# Shaping a nanobody to a WYL domain surface

The site on this target, a WYL domain-containing protein from Aeromonas, poses a problem of mixed chemistry. Its strands carry hydrophobic side chains beside charged ones, and its loops mix acids with bases. A binder must cover the nonpolar parts without leaving charges buried and unpaired.

Target sequence: MDVLAAICRAIHTKHPVAIRYHSMSSGKSERVIVPFTLIDTGLRWHVRDFDRKSSEFRDFVIMRIEALTLLDEDLKANERPDKDIQWTASLS

Starting nanobody (VHH): QVQLVESGGGLVRTGGSLRLSCAASGSSFIMDLVKWYRQAPGLQREWIATIYSDGSVTYASSVEGRFTGSRENEETVYLYLNNLEPEDTAVYYCEVLSWKTNRLYWGQGTQVTVSS

Backbone model:
Amino acid sequence: MDVLAAICRAIHTKHPVAIRYHSMSSGKSERVIVPFTLIDTGLRWHVRDFDRKSSEFRDFVIMRIEALTLLDEDLKANERPDKDIQWTASLS
Amino acid sequence: QVQLVESGGGLVRTGGSLRLSCAASGSSFIMDLVKWYRQAPGLQREWIATIYSDGSVTYASSVEGRFTGSRENEETVYLYLNNLEPEDTAVYYCEVLSWKTNRLYWGQGTQVTVSS
């Protein structure tokens, strides 16, 4: 609940978010992400974002976000959702 | 109480190098996510680098190739500044996220001045 609401706020206010994430395959990691939409897959909520650590657009499972902090930083041009070719193609 | 201290700043000529450090005072403070910023007079604070707890580093394009961030241990990180130019003159700050406290911490900064 708190994580989902915080991600919604970050999307609306256009802020990056530092997260601590638990991947089933690679364990715990830290990321700074720029979220732009939420996806309900019917099984779990995902966030679509630009991951600054890998410089890639990625999905993360909301329930695997263990902690988050909103950052007071500007977004970069390459982090905008119109640069996410995979996401943009799926909308058509 | 935890107090972040940046050090290693100073006056250096164009082309010179400095090593900045960021360390926590007090025992048992773990620096999980460390970011370096700088701020020149009259300008907005500029992000420079992010040092993750696993030691990986990402850089702003303005400094990539010239600056190197590194993690000495859980309590100390460095920023190596190479090939400095007058435009690099600023106060340099570290910002630390601690997952244990879920809080951001800032130091008071260290002045870097690059002369021609």

Structures and the effect of each replacement on binding are computed, not measured. Numbering runs sequentially along each chain, not by an antibody scheme. All replacements are in the binder and are made on the running best, initially the starting nanobody.

## Variant 1

Problem: What does Asp32Tyr/Tyr52Ala, in CDR1 and CDR2, do to binding?

Solution: It is predicted to be very harmful, leaving no reliable docking. Removing Asp32 should ease repulsion from target Glu30, but alanine cannot replace the Tyr52 ring that lies against target Glu30, Arg31 and Lys53. That loss may outweigh any relief.

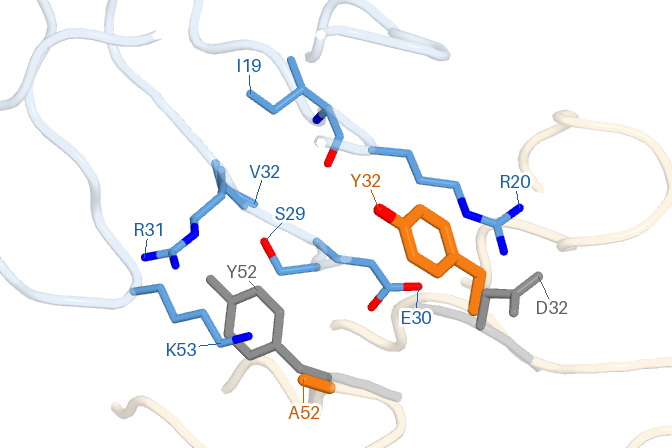
Asp32Tyr/Tyr52Ala is laid onto the earlier pose near target Glu30, Arg31 and Lys53, with old side chains gray, new ones orange and target residues blue. Each close-up shows one of several predicted models, with close polar atoms joined by dashes; the text goes by what most predictions agree on, which may be fewer bonds.

## Variant 2

Problem: How does Lys35Arg/Ser56Gln, in CDR1 and CDR2, fare?

Solution: The pair is predicted to boost binding and becomes the running best. Arg35 keeps the salt bridge to target Glu73 and adds contact with target Leu71, though it remains near the like-charged target Arg52. Where serine only grazes target Lys53, the longer Gln56 rests against it and hydrogen-bonds to its backbone. Either gain could be responsible.

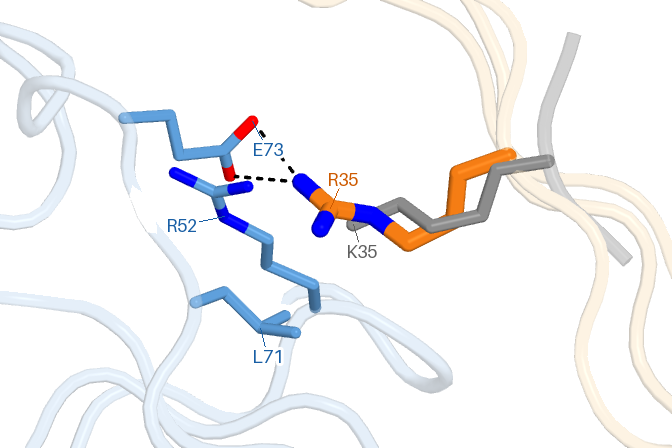
Lys35Arg is shown with target Arg52, Leu71 and Glu73.

## Variant 3

Problem: What follows from Tyr52Arg/Leu97His, in CDR2 and CDR3?

Solution: Predicted binding diminishes. His97 touches target Thr69 as leucine does. The new arginine pairs with target Glu73 but sits near target Arg52 and gives up tyrosine's contacts with target Glu30, Arg31 and Lys53. The pose shifts and binder Arg35 loses its bridge to Glu73, suggesting that the two binder arginines compete for one acid.

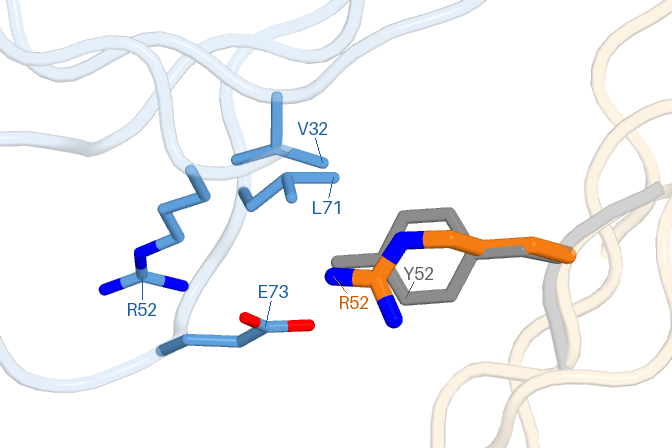
Tyr52Arg is shown near target Val32, Arg52 and Glu73, with the old binder laid onto the new pose.

## Variant 4

Problem: What is the effect of Arg35Lys/Gln56Ser/Arg103Val, spanning all three CDRs?

Solution: It is predicted to be harmful. The two reversions surrender the contact with target Leu71 and the hydrogen bond to target Lys53. Neither side chain at 103 touches the target consistently, so the reversions are the likelier cause.

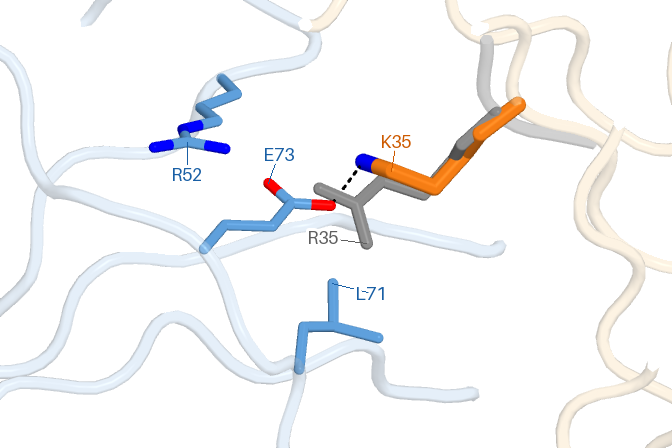
Arg35Lys is shown with target Arg52, Leu71 and Glu73.

## Variant 5

Problem: What does Asp32Tyr/Tyr52Val/Asn102Lys, one replacement per CDR, bring?

Solution: Binding is predicted to diminish sharply, and no dependable pose emerges. Valine lacks the reach of Tyr52, and lysine displaces Asn102, a hydrogen-bond partner of target Thr69. As in variant 1, Tyr32 arrives while the ring at 52 leaves, so their effects cannot be separated.

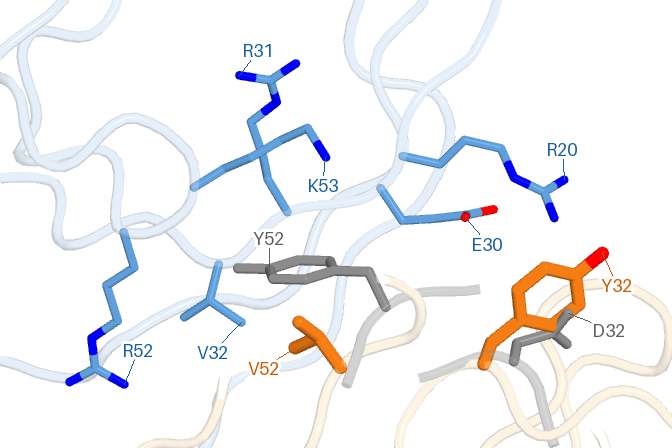
Tyr52Val and Asp32Tyr are shown near target Glu30, Arg31, Val32 and Lys53.

## Variant 6

Problem: How does Arg35Lys/Leu104Phe, in CDR1 and CDR3, compare?

Solution: This pair is predicted to be very harmful and has no convincing placement. Both original side chains touch target Leu71, so altering them together may unsettle that patch. The starting design docks with Lys35, however, and the contacts do not explain so large a loss.

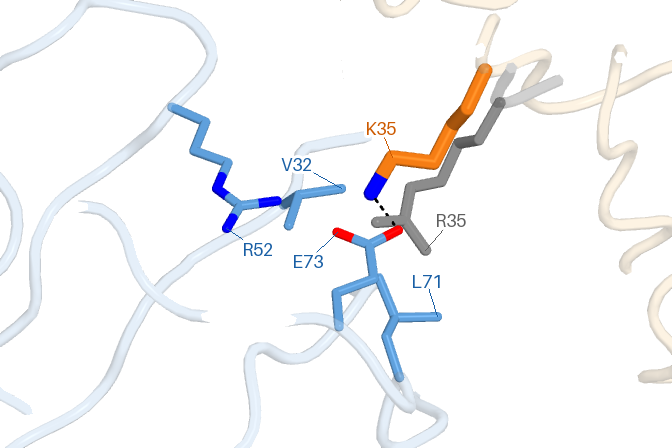
Arg35Lys is shown with target Val32, Arg52, Leu71 and Glu73.

## Variant 7

Problem: What happens with Trp99Tyr/Asn102Phe/Leu104Met, all in CDR3?

Solution: The combination is predicted to be helpful and is the new running best. The pose shifts, and Phe102, giving up asparagine's hydrogen bond to target Thr69, takes over the patch that Trp99 covered: target Ala18, Ile19, Arg20, Ala67 and Leu68. Tyr99 stays against target Glu30 and forms a backbone hydrogen bond with Arg20. Met104 keeps Thr69 but loses target Leu71, which binder Leu33 now meets. Binder Asp32 also escapes the repulsion of Glu30. The rings seem to divide the work well, though no replacement is tested alone.

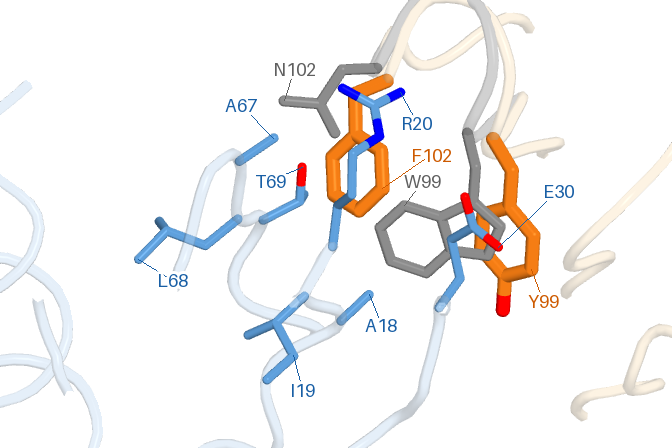
Trp99Tyr and Asn102Phe are shown near target Ala18, Arg20, Glu30 and Leu68, with the old binder laid onto the new pose.

## Variant 8

Problem: What comes of Leu33Lys/Tyr52Pro, in CDR1 and CDR2?

Solution: A steep drop in binding is predicted, with no trustworthy docking. Lysine puts a charge where Leu33 meets the nonpolar target Leu71. Proline cannot reproduce tyrosine's contact with target Val32 or its hydrogen bond to target Arg52, and may distort the backbone.

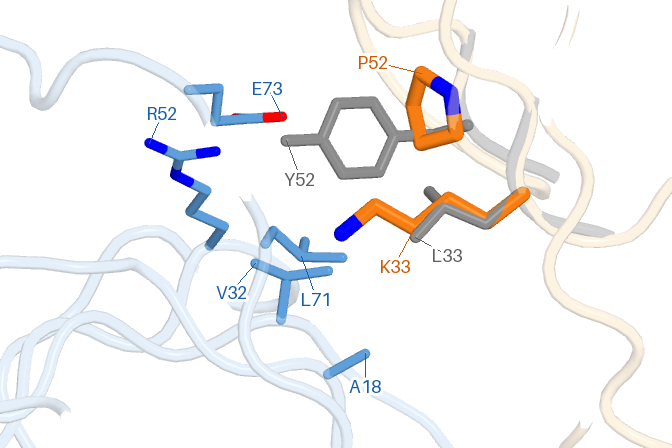
Leu33Lys/Tyr52Pro is laid onto the earlier pose near target Val32, Arg52 and Leu71.

## Variant 9

Problem: How does Ser53Thr/Met104Phe, in CDR2 and CDR3, affect binding?

Solution: It is predicted to boost binding and takes over as the running best. Phe104 spans target Thr69 and Leu71, whereas methionine reaches only Thr69. Binder Arg45 and Glu64 gain salt bridges to target Asp72 and Lys76, respectively, and binder Trp47 hydrogen-bonds to target Glu73. Position 53 makes no lasting contact, so the ring is the likelier contributor. Its presence in variant 6 suggests that its value depends on its neighbors.

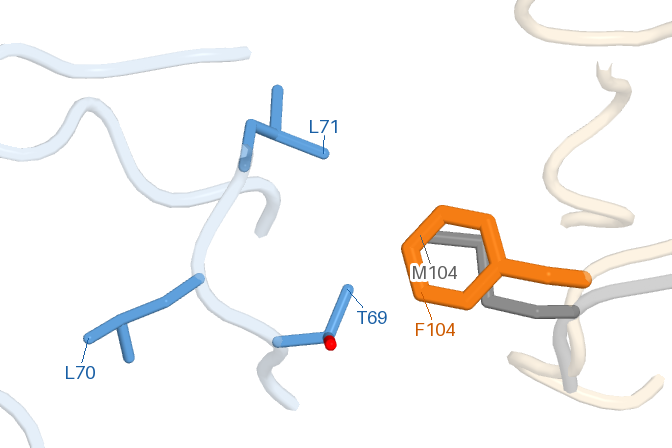
Met104Phe is shown with target Thr69, Leu70 and Leu71.

## Variant 10

Problem: What does Asp32Asn/Leu97Phe/Arg103Glu, in CDR1 and CDR3, do?

Solution: The model predicts diminished binding. Positions 32 and 103 stay out of regular contact. Phe97 keeps target Thr69 and reaches target Ala18, but despite new hydrogen bonds elsewhere, the binder loses links to target Asp72 and Lys76. The larger ring may change how it sits.

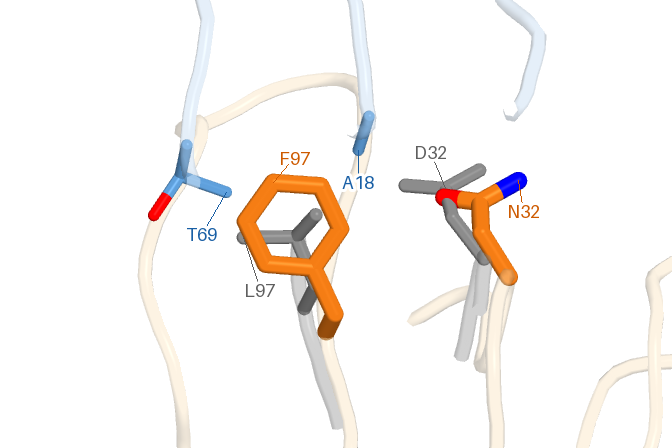
Leu97Phe and Asp32Asn are shown with target Ala18 and Thr69.

## Variant 11

Problem: What results from Thr58Ser/Leu97Phe, in CDR2 and CDR3?

Solution: The pair is predicted to be very harmful. Lacking threonine's methyl group, Ser58 only brushes target Lys76. Phe97 again reaches target Ala18, while binder Leu33 leaves target Val32 and Leu71, and the bridge to target Asp72 breaks. One local gain seems to cost more elsewhere.

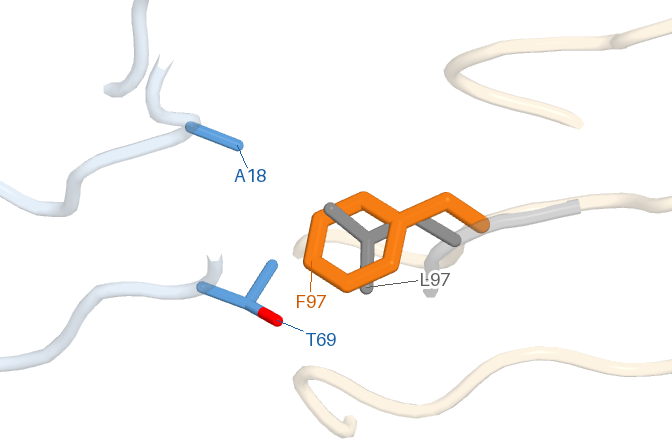
Leu97Phe is shown with target Ala18 and Thr69.

## Variant 12

Problem: How does Asp32Asn/Thr58Ser/Tyr99Trp, across the three CDRs, perform?

Solution: Predicted binding falls greatly. Asn32 has no regular partner, and Ser58 lets go of target Lys76. Trp99 touches target Ala18 and Glu30 but lacks the backbone hydrogen bond to target Arg20. The framework salt bridges to target Asp72 and Lys76 also vanish, suggesting a loosened fit.

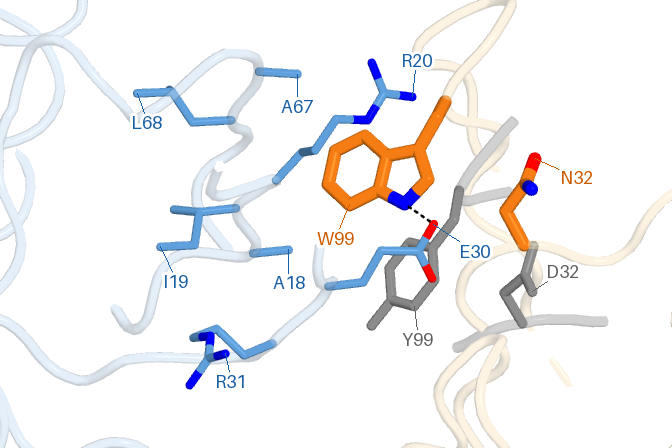
Tyr99Trp and Asp32Asn are shown near target Ala18, Arg20 and Glu30.

## Variant 13

Problem: What is the outcome of Leu33Gln/Arg35Ala/Phe102Met, in CDR1 and CDR3?

Solution: It is predicted to diminish binding severely, and docking becomes uncertain. Glutamine brings polarity to target Val32 and Leu71, alanine cannot bond with target Asp72 or Glu73, and methionine offers no flat face to the patch around target Ala18. Any of these could be costly.

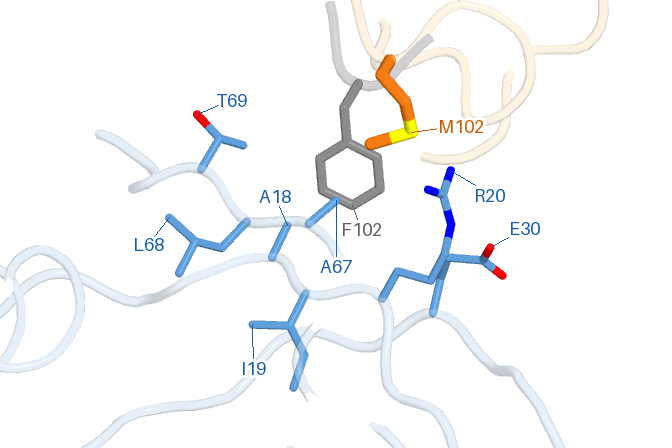
Phe102Met is laid onto the earlier pose near target Ala18, Ile19, Ala67 and Leu68.

## Variant 14

Problem: What does Thr58Ser/Tyr99Trp do when Asp32 is retained?

Solution: This too is predicted to be very harmful, so Asn32 is not needed for the loss in variant 12. The pose shifts as Trp99 reclaims its original patch, and Ser58 trades target Lys76 for a hydrogen bond to the backbone of target Arg52. Binder Leu33 leaves target Val32 and Leu71, and binder Arg35 releases the backbone of target Asp72. Tryptophan may favor a seating that suits CDR1 less well.

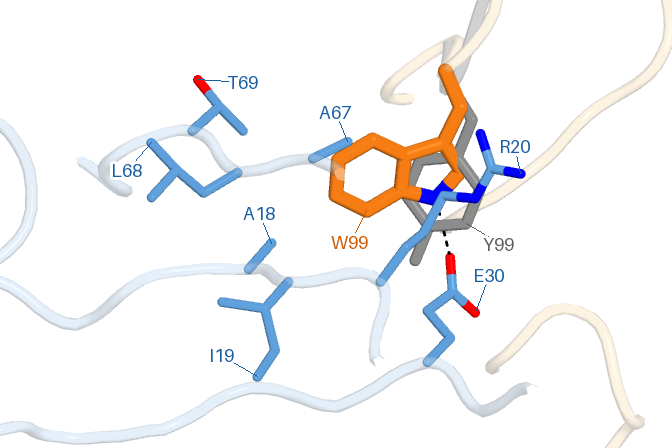
Tyr99Trp is shown near target Ala18, Arg20 and Glu30, with the old binder laid onto the new pose.

## Variant 15

Problem: How does Thr58Ser/Tyr99Trp/Phe102Asn, in CDR2 and CDR3, turn out?

Solution: Again a large loss of binding is predicted. Trp99 and Asn102 resume their starting contacts, including the hydrogen bond to target Thr69, while Ser58 makes only glancing ones. In the shifted pose, binder Leu33 still misses target Leu71. Crowding between Trp99 and Phe102 therefore seems insufficient to explain variant 14.

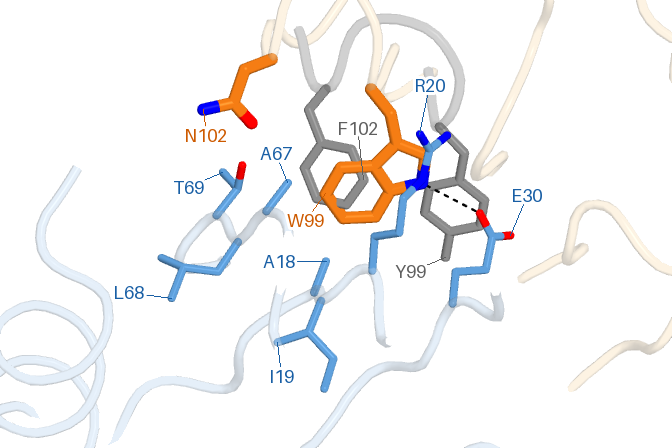
Tyr99Trp and Phe102Asn are shown near target Ala18, Arg20, Glu30 and Thr69.

## Variant 16

Problem: What follows from Leu33Lys/Arg35Lys, both in CDR1?

Solution: The pair is predicted to be strongly harmful. The binder adopts a different pose, with both lysines bridging to target Asp74 and Lys33 hydrogen-bonding to target His15 and the Glu73 backbone. These bonds apparently cannot repay the lost cover over target Val32 and Leu71.

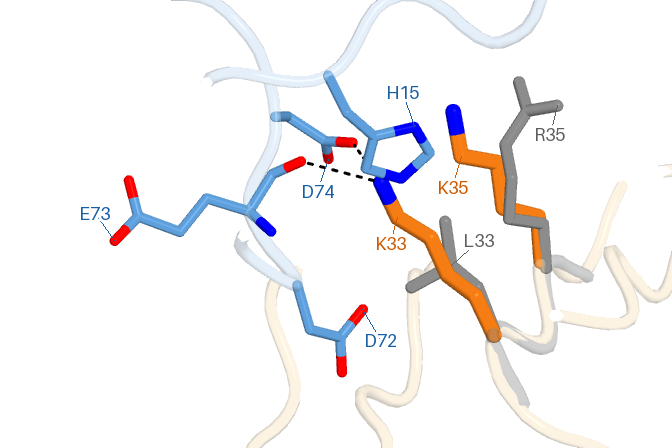
Leu33Lys and Arg35Lys are shown near target His15, Glu73 and Asp74, with the old binder laid onto the new pose.

## Variant 17

Problem: What is the effect of Leu97Phe/Lys100Ala in CDR3?

Solution: Binding is predicted to diminish drastically, with no credible pose. Leu97 rests on target Thr69, while Lys100 only skims target Arg20. Other Phe97 variants still dock, so the contacts leave the severity unexplained.

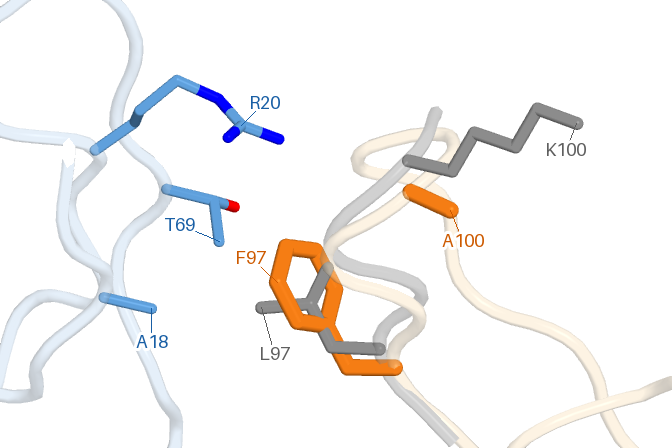
Leu97Phe and Lys100Ala are shown with target Ala18, Arg20 and Thr69.

## Variant 18

Problem: How does Leu97Phe/Tyr99Trp, also in CDR3, fare?

Solution: It is predicted to be harmful. Phe97 merely keeps target Thr69, and Trp99 returns to its original patch. As the pose shifts, binder Leu33 loses target Leu71, and hydrogen bonds to target Asp72 and Glu73 break. The Trp99 variants that also carry Ser58 fare worse, hinting that Thr58 matters.

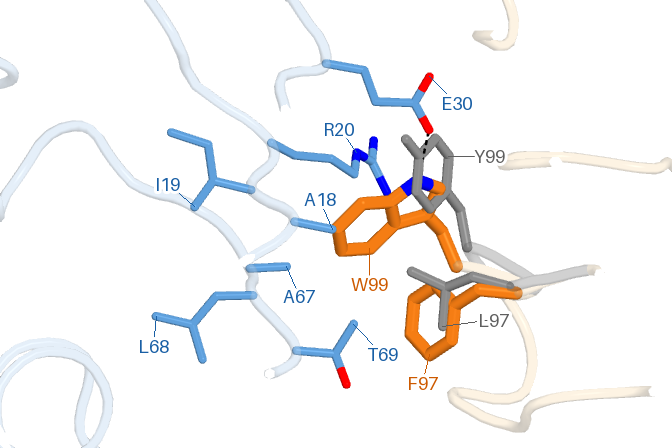
Tyr99Trp and Leu97Phe are shown near target Ala18, Glu30 and Thr69, with the old binder laid onto the new pose.

## Variant 19

Problem: What does Leu33Met/Tyr59Phe/Tyr99Met, one replacement per CDR, produce?

Solution: The prediction is greatly diminished binding. The pose shifts, and Met33 keeps target Val32 but swaps Leu71 for Glu30. Phe59 loses the backbone hydrogen bond to target Lys76, probably through that shift, since only a side-chain hydroxyl is removed. Met99 retains the backbone bond to target Arg20 but leaves Glu30. The flexible methionines may hold the pose less firmly.

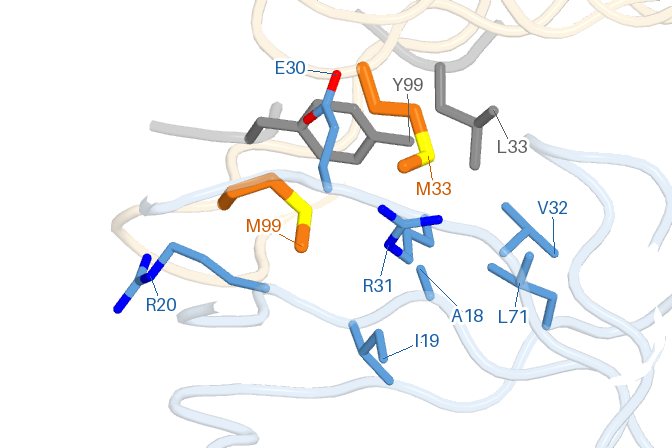
Tyr99Met and Leu33Met are shown near target Arg20, Glu30, Val32 and Leu71.

## What this target wants

The overall best is variant 9, predicted to bind far better than the start through a confidently modelled interface. It carries Lys35Arg/Ser53Thr/Ser56Gln/Trp99Tyr/Asn102Phe/Leu104Phe.

Final sequence: QVQLVESGGGLVRTGGSLRLSCAASGSSFIMDLVRWYRQAPGLQREWIATIYTDGQVTYASSVEGRFTGSRENEETVYLYLNNLEPEDTAVYYCEVLSYKTFRFYWGQGTQVTVSS

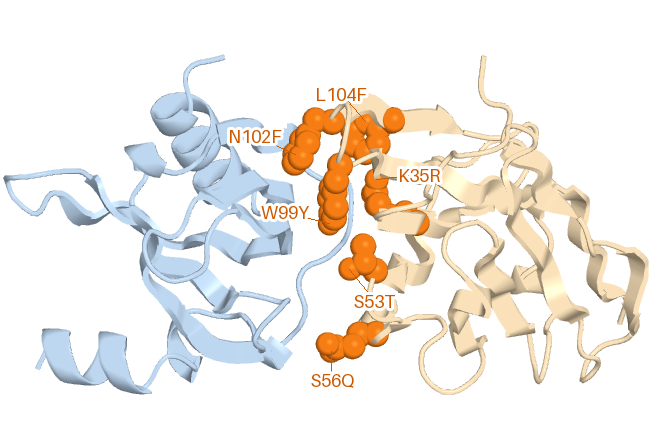
The final complex is shown with the target pale blue, the binder pale orange and side chains that differ from the start as orange spheres.

On the target's strands, the predictions favor nonpolar cover: binder Phe102 over the patch around Ala18 and Leu68, Leu97 on Thr69, Phe104 across Thr69 and Leu71, and Leu33 between Val32 and Leu71. They also favor binder tyrosines at 99, beside target Arg20 and Glu30, and at 52, beside target Val32 and Arg52.

At the target's loops, they favor complementary charges and hydrogen bonds. Binder Arg35 and Arg45 pair with target Glu73 and Asp72, Trp47 and Thr50 hydrogen-bond to Glu73, and Thr58, Tyr59 and Glu64 hold target Lys76.

Although replacements are only tested in combination, the predictions argue against replacing binder Tyr52 or Arg35, putting a polar side chain at 33, trimming Thr58, or enlarging Leu97 or Tyr99. They favor side chains that add contact while preserving the hold on both strands and loops.